The target is proteasome chaperone 1 from the yeast family Saccharomycetaceae, a protein that helps assemble the proteasome. The site addressed here, by a 71-residue helical minibinder, is a surface of helices and neighbouring loops.

Target sequence: MLFKQWNDLPEPKHLLDLPEISKNLQSLEVCPVPKVEFPQDLDVPQYSTAVITTKIMNPLFPKNLLQLTSIGEIKTTLTVKSPSLPQSSGKHSWNYDENFPNEVDPDQKNDTADETVYGFSFPIYSFGKTLLFSMEENFISISPIFGNMISRSIISQLAQFSPDIIVIGTSDKIASMKVMTENECTLQPPEFITGFIGSVLTQLIVGPSKGLKFKCLVAPSEGPNGFEKLSLSDMGSLVDLCGQWLGFEPSRYSEECYRLWRCDSAAIGAQSGLYI

Starting binder: SPFDKLFNEHIEDAEKNGDYEFIYDIASQFIFLDEGLKKSEKLAKKYKGTDLGKKLKLLIKAYKKARKESS

All structures and outcomes below come from computation, and none has been measured. Each mutant is made from the baseline, the best binder so far, and compared with it.

## Mutant 1

Problem: Should changing phenylalanine 30 to histidine, lysine 55 to aspartate and leucine 58 to alanine be considered a downgrade?

Solution: Yes, predicted binding is weaker, and the baseline stays. In binder helix 2, Phe30 rests on target Phe192 and Thr202, whereas His30 keeps only Phe192. In helix 4, Ala58 gives up leucine's light touch on target Glu29 and Cys31, and Asp55 merely grazes target Lys23. The binder also shifts, and no single mutation can be blamed.

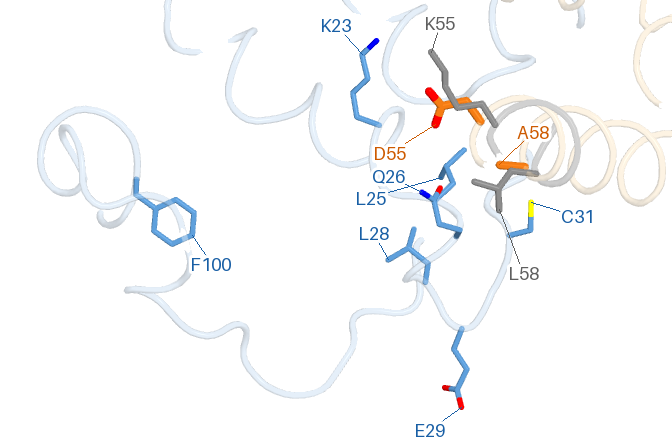
Leucine 58 to alanine and lysine 55 to aspartate near target Lys23, Glu29 and Cys31, with old side chains gray, new ones orange and target residues blue. These views use one predicted model apiece and draw its polar contacts as dashes; a bond that most other predictions lack is treated as absent in the text.

## Mutant 2

Problem: Does leucine 58 to tyrosine improve binding?

Solution: No, it is predicted to be roughly neutral and is not kept. The larger Tyr58 lies against target Cys31 and Pro144 and hydrogen-bonds to the backbone of target Leu25. Binder Lys61 and Lys65 also reach Cys31, but binder Tyr24 loses Pro144 and Ala62 loses Cys31. The gains and losses may cancel.

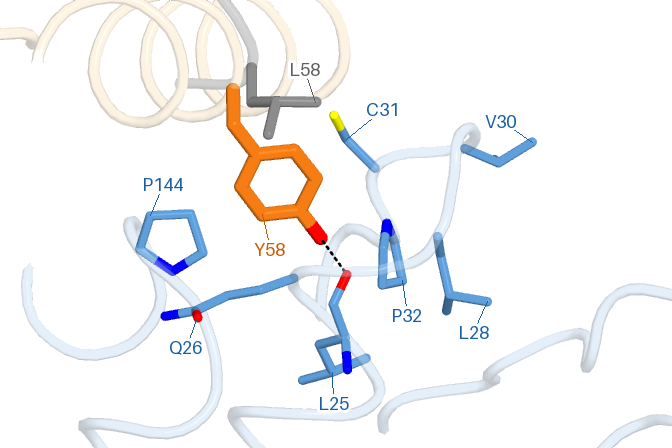
Leucine 58 to tyrosine beside target Leu25, Cys31 and Pro144.

## Mutant 3

Problem: In which direction does phenylalanine 30 to tyrosine push binding?

Solution: Upward, by prediction, and this becomes the baseline. Tyr30 adds a hydroxyl while keeping the ring against target Phe192 and Thr202. No new hydrogen bond appears, and the only added contact is binder Ala66 with target Val33, so the contacts explain little of the gain.

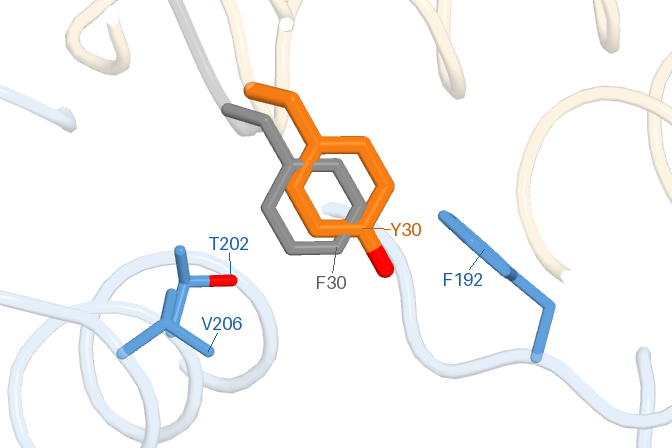
Phenylalanine 30 to tyrosine beside target Phe192, Thr202 and Val206.

## Mutant 4

Problem: Is isoleucine 31 to valine a step down from the baseline?

Solution: Yes, the computed binding is weaker, so Ile31 stays. Both side chains, in binder helix 2, only brush target Ile145 and Asn148. Valine is one carbon smaller, but the contacts do not reveal why that matters.

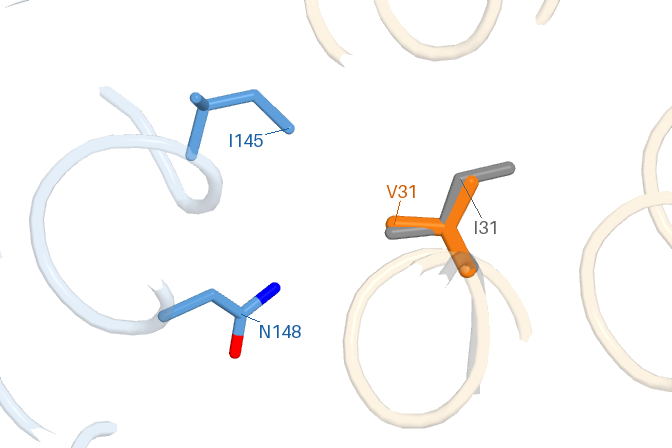
Isoleucine 31 to valine near target Ile145 and Asn148.

## Mutant 5

Problem: Does glutamine 29 to phenylalanine strengthen binding?

Solution: No, predicted binding is far worse, and the mutant is dropped. Gln29, in binder helix 2, sits against target Phe192 and Gly198 and hydrogen-bonds to target Thr202 and the backbones of Ile193 and Gly198. With Phe29, no reliable bound structure emerges. A bulky ring that cannot make those bonds probably suits this polar spot poorly.

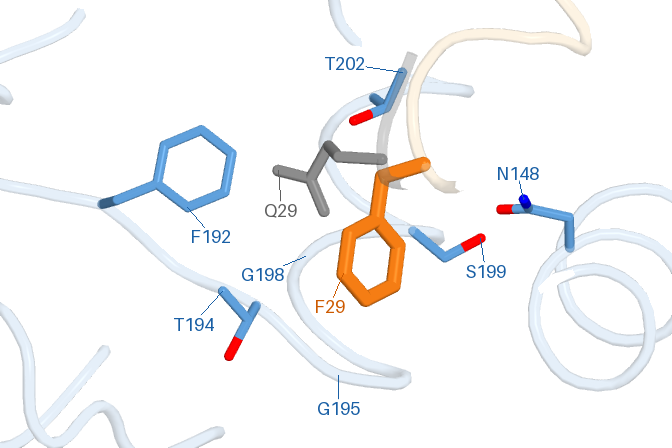
Glutamine 29 to phenylalanine among target Phe192, Gly198 and Thr202.

## Mutant 6

Problem: Which way do phenylalanine 32 to serine and lysine 65 to leucine move binding?

Solution: Downward in the model, so neither is kept. Phe32, in a binder loop, spreads across target Ile145, Asn148 and Arg152. Ser32 touches only Asn148 of these, though it hydrogen-bonds to that residue and to target Gln203. Leu65 meets target Val33 as lysine does. Other contacts come and go, including a lost salt bridge between binder Asp19 and target Lys173. Losing the ring's broad coverage is a plausible cause, but is not tested alone.

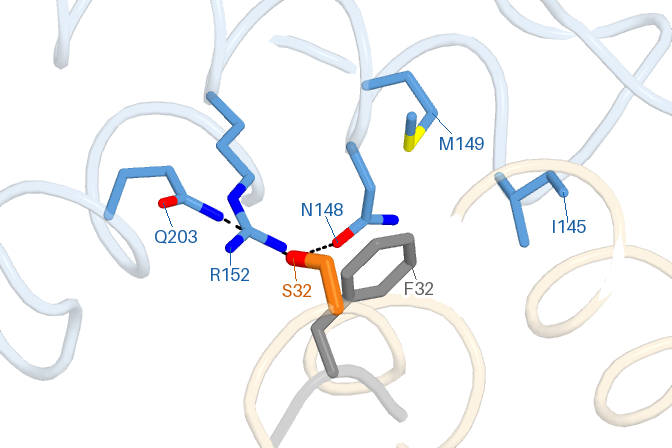
Phenylalanine 32 to serine beside target Ile145, Asn148, Arg152 and Gln203.

## Mutant 7

Problem: Should histidine 10 to tyrosine with tyrosine 63 to histidine count as a downgrade?

Solution: No, it is essentially a lateral move in predicted binding, and the baseline stays. In binder helix 1, Tyr10 reproduces histidine's contacts with target Pro189, Pro190 and Phe192 and its hydrogen bond to the Glu191 backbone, while also leaning on Glu191. Either polar ring seems to fit. Position 63 still only grazes target Ile145, and binder Gln29 and Phe32 lose some contacts.

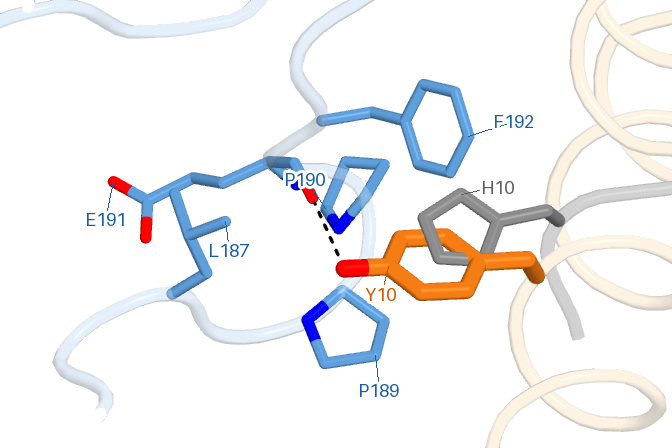
Histidine 10 to tyrosine against target Pro189, Pro190, Glu191 and Phe192.

## Mutant 8

Problem: Do glutamine 29 to histidine and lysine 61 to arginine improve binding?

Solution: No, they make computed binding far worse and are discarded. His29 hydrogen-bonds to the backbones of target Gly195 and Ser199, but loses glutamine's bonds to Ile193, Gly198 and Thr202. Binder position 61 has no stable target contact either way. That points to position 29, where the choice of bonding partners may matter more than simply being polar.

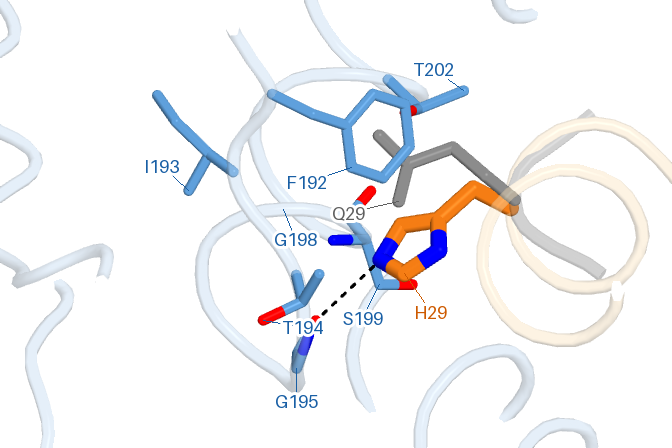
Glutamine 29 to histidine among target Ile193, Gly195, Gly198, Ser199 and Thr202.

## Mutant 9

Problem: In which direction does tyrosine 63 to valine push binding?

Solution: Nowhere; predicted binding stays about level, and Tyr63 is retained. Both residues, in binder helix 4, just skim target Ile145, which suggests that size matters little here. Elsewhere, binder Phe32 and Ala66 gain target Met149 and Leu33 gains Thr202, while binder Asp25 loses target Thr194.

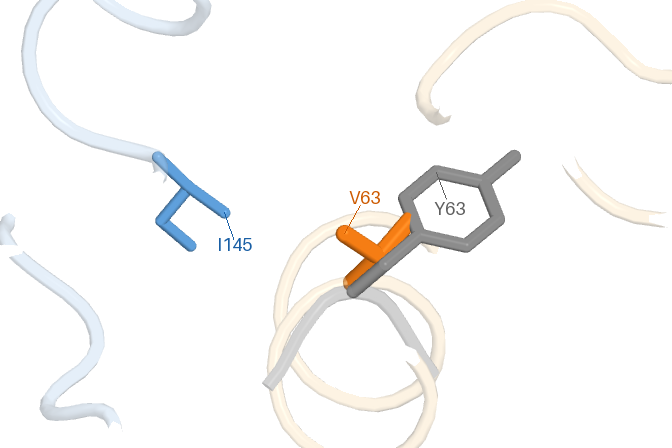
Tyrosine 63 to valine near target Ile145.

## Mutant 10

Problem: Is combining phenylalanine 32 to glutamine, leucine 33 to lysine and alanine 66 to phenylalanine a downgrade?

Solution: Yes, a large one by prediction, and the baseline stands. In the baseline, binder Phe32 covers target Ile145, Asn148 and Arg152, Leu33 meets Val206, and Ala66 meets Val33. The mutant yields no trustworthy complex. Making two hydrophobic loop residues polar may remove useful packing, and Phe66 may crowd the interface, but these effects cannot be separated.

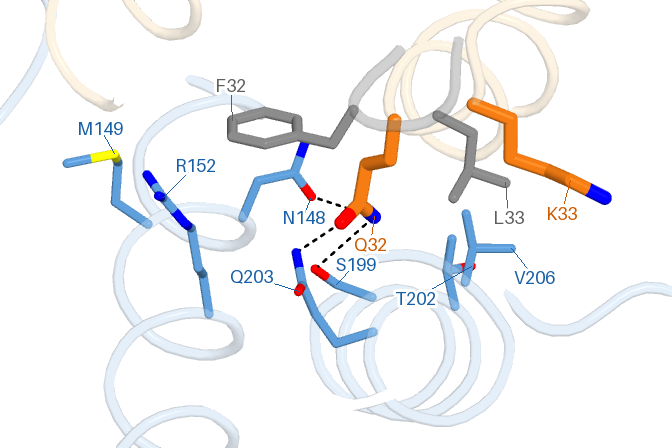
Phenylalanine 32 to glutamine and leucine 33 to lysine near target Asn148, Arg152 and Val206.

## Mutant 11

Problem: Do aspartate 13 to tryptophan and tyrosine 30 to histidine improve binding?

Solution: Yes, in the model, and both enter the baseline. In binder helix 1, Asp13 touches only target Pro190, while Trp13 covers Pro189 too. Aromatic rings generally stack well on proline, making this a plausible source of the gain, though it is not isolated. Binder Leu6 and His10 each give up one of those prolines. His30 keeps target Phe192 and Thr202, so its presence in mutant 1 does not rule it out.

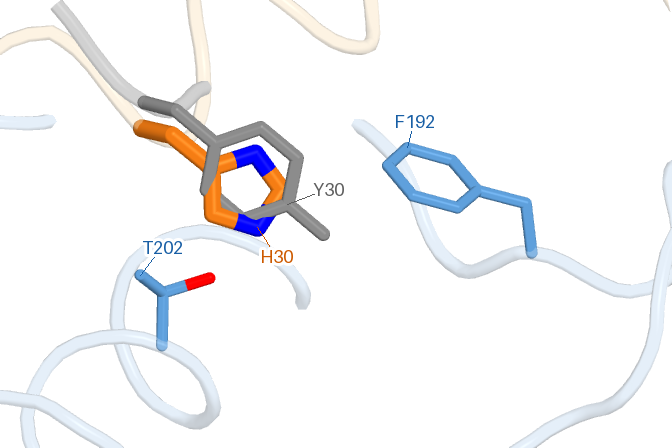
Tyrosine 30 to histidine beside target Phe192 and Thr202.

## Mutant 12

Problem: Where do phenylalanine 22 to tyrosine, isoleucine 26 to histidine and phenylalanine 32 to asparagine take binding?

Solution: Downward, as computed, so none is kept. In binder helix 2, positions 22 and 26 still touch target Phe192, though Tyr22 trades target Lys173 for Pro190. Asn32 hydrogen-bonds to target Arg152 and the Asn148 backbone but abandons Ile145 and Met149. The binder shifts, and its His10 loses target Glu191 and Phe192. Again a polar residue at 32 accompanies a decline, though never as the sole mutation.

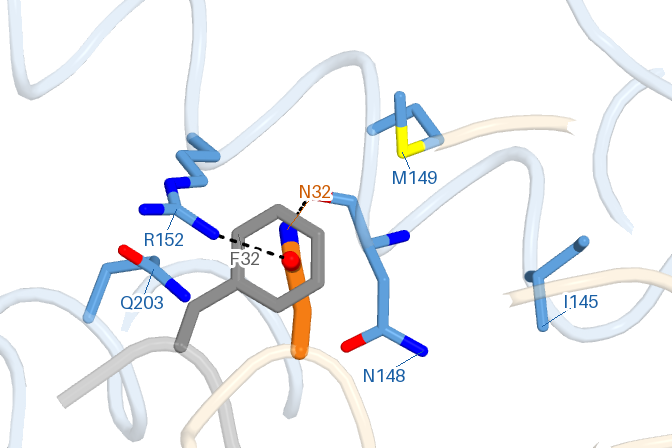
Phenylalanine 32 to asparagine beside target Ile145, Asn148, Met149 and Arg152.

## Mutant 13

Problem: Should glutamate 9 to isoleucine, histidine 10 to phenylalanine and glutamine 29 to threonine be considered a downgrade?

Solution: Yes, predicted binding falls sharply, and all are rejected. Ile9 keeps target Pro189. Phe10 adds contacts with target Leu187 and Gln188 but lacks histidine's hydrogen bond to the Glu191 backbone. The short Thr29 still touches target Phe192 and Gly198, yet bonds to neither Ile193 nor Thr202. The added packing apparently cannot make up for the missing hydrogen bonds.

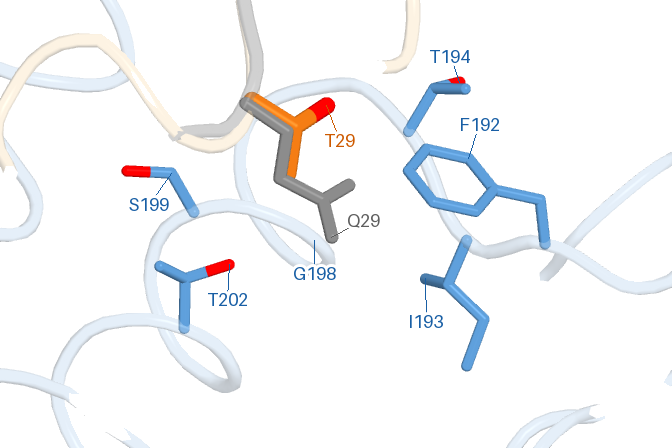
Glutamine 29 to threonine near target Phe192, Ile193, Gly198 and Thr202, with the old binder laid onto the new pose.

## Mutant 14

Problem: Do serine 28 to leucine, glutamine 29 to asparagine and leucine 52 to alanine improve binding?

Solution: Yes, binding is predicted to improve, and all three are kept. Leu28, in binder helix 2, preserves the backbone hydrogen bond to target Asn148 and adds hydrophobic contact with Pro144. Asn29 retains an amide and the bond to the target Ile193 backbone, now resting on Thr202 instead of bonding to it. Binder position 52 makes no stable target contact either way. Binder Leu6 moves onto target Cys185, Leu187 and Ile205, while binder His30 loses Phe192. The credit belongs to the combination.

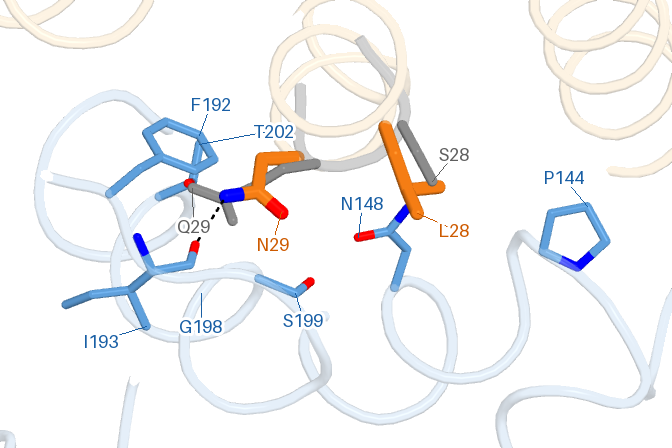
Glutamine 29 to asparagine and serine 28 to leucine among target Pro144, Asn148, Ile193 and Thr202.

## The best design

Mutant 14 is the best overall, with a confidently modelled interface and predicted binding far better than the start. It carries Trp13, Leu28, Asn29, His30 and Ala52.

Final binder: SPFDKLFNEHIEWAEKNGDYEFIYDIALNHIFLDEGLKKSEKLAKKYKGTDAGKKLKLLIKAYKKARKESS

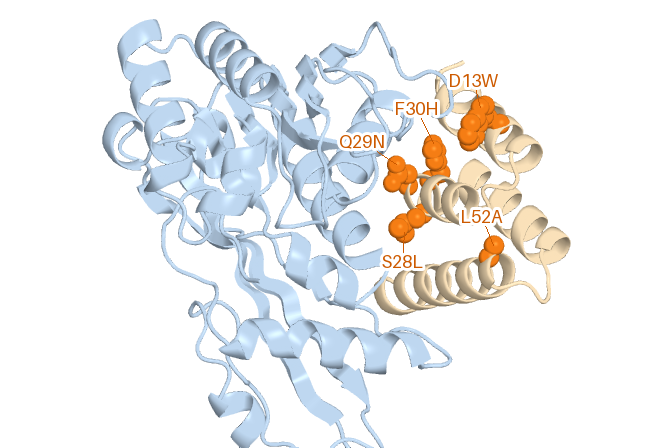
The whole final complex, with the target pale blue, the binder pale orange and side chains that differ from the start as orange spheres.

## What the target wants

The predictions favor an amide, glutamine or asparagine, at binder position 29, within bonding reach of the target Ile193 backbone. Mutants with phenylalanine, histidine or threonine there all fare far worse.

Along the target loop from Pro189 to Phe192, they favor a ring that can hydrogen-bond at binder position 10 and, with less certainty, tryptophan at 13. Binder Phe22 and Ile26 supply hydrophobic cover for target Phe192. Position 30 does well with tyrosine, or with histidine alongside Trp13, against target Thr202.

The favored design also places binder Leu28 on target Pro144, Phe32 across Ile145, Asn148, Met149 and Arg152, and Leu33 on Val206. Binder positions 58 and 63 appear more tolerant. The predictions argue against shortening binder Ile31 to valine and against trading the broad ring of Phe32 for a polar side chain, even one that makes new hydrogen bonds.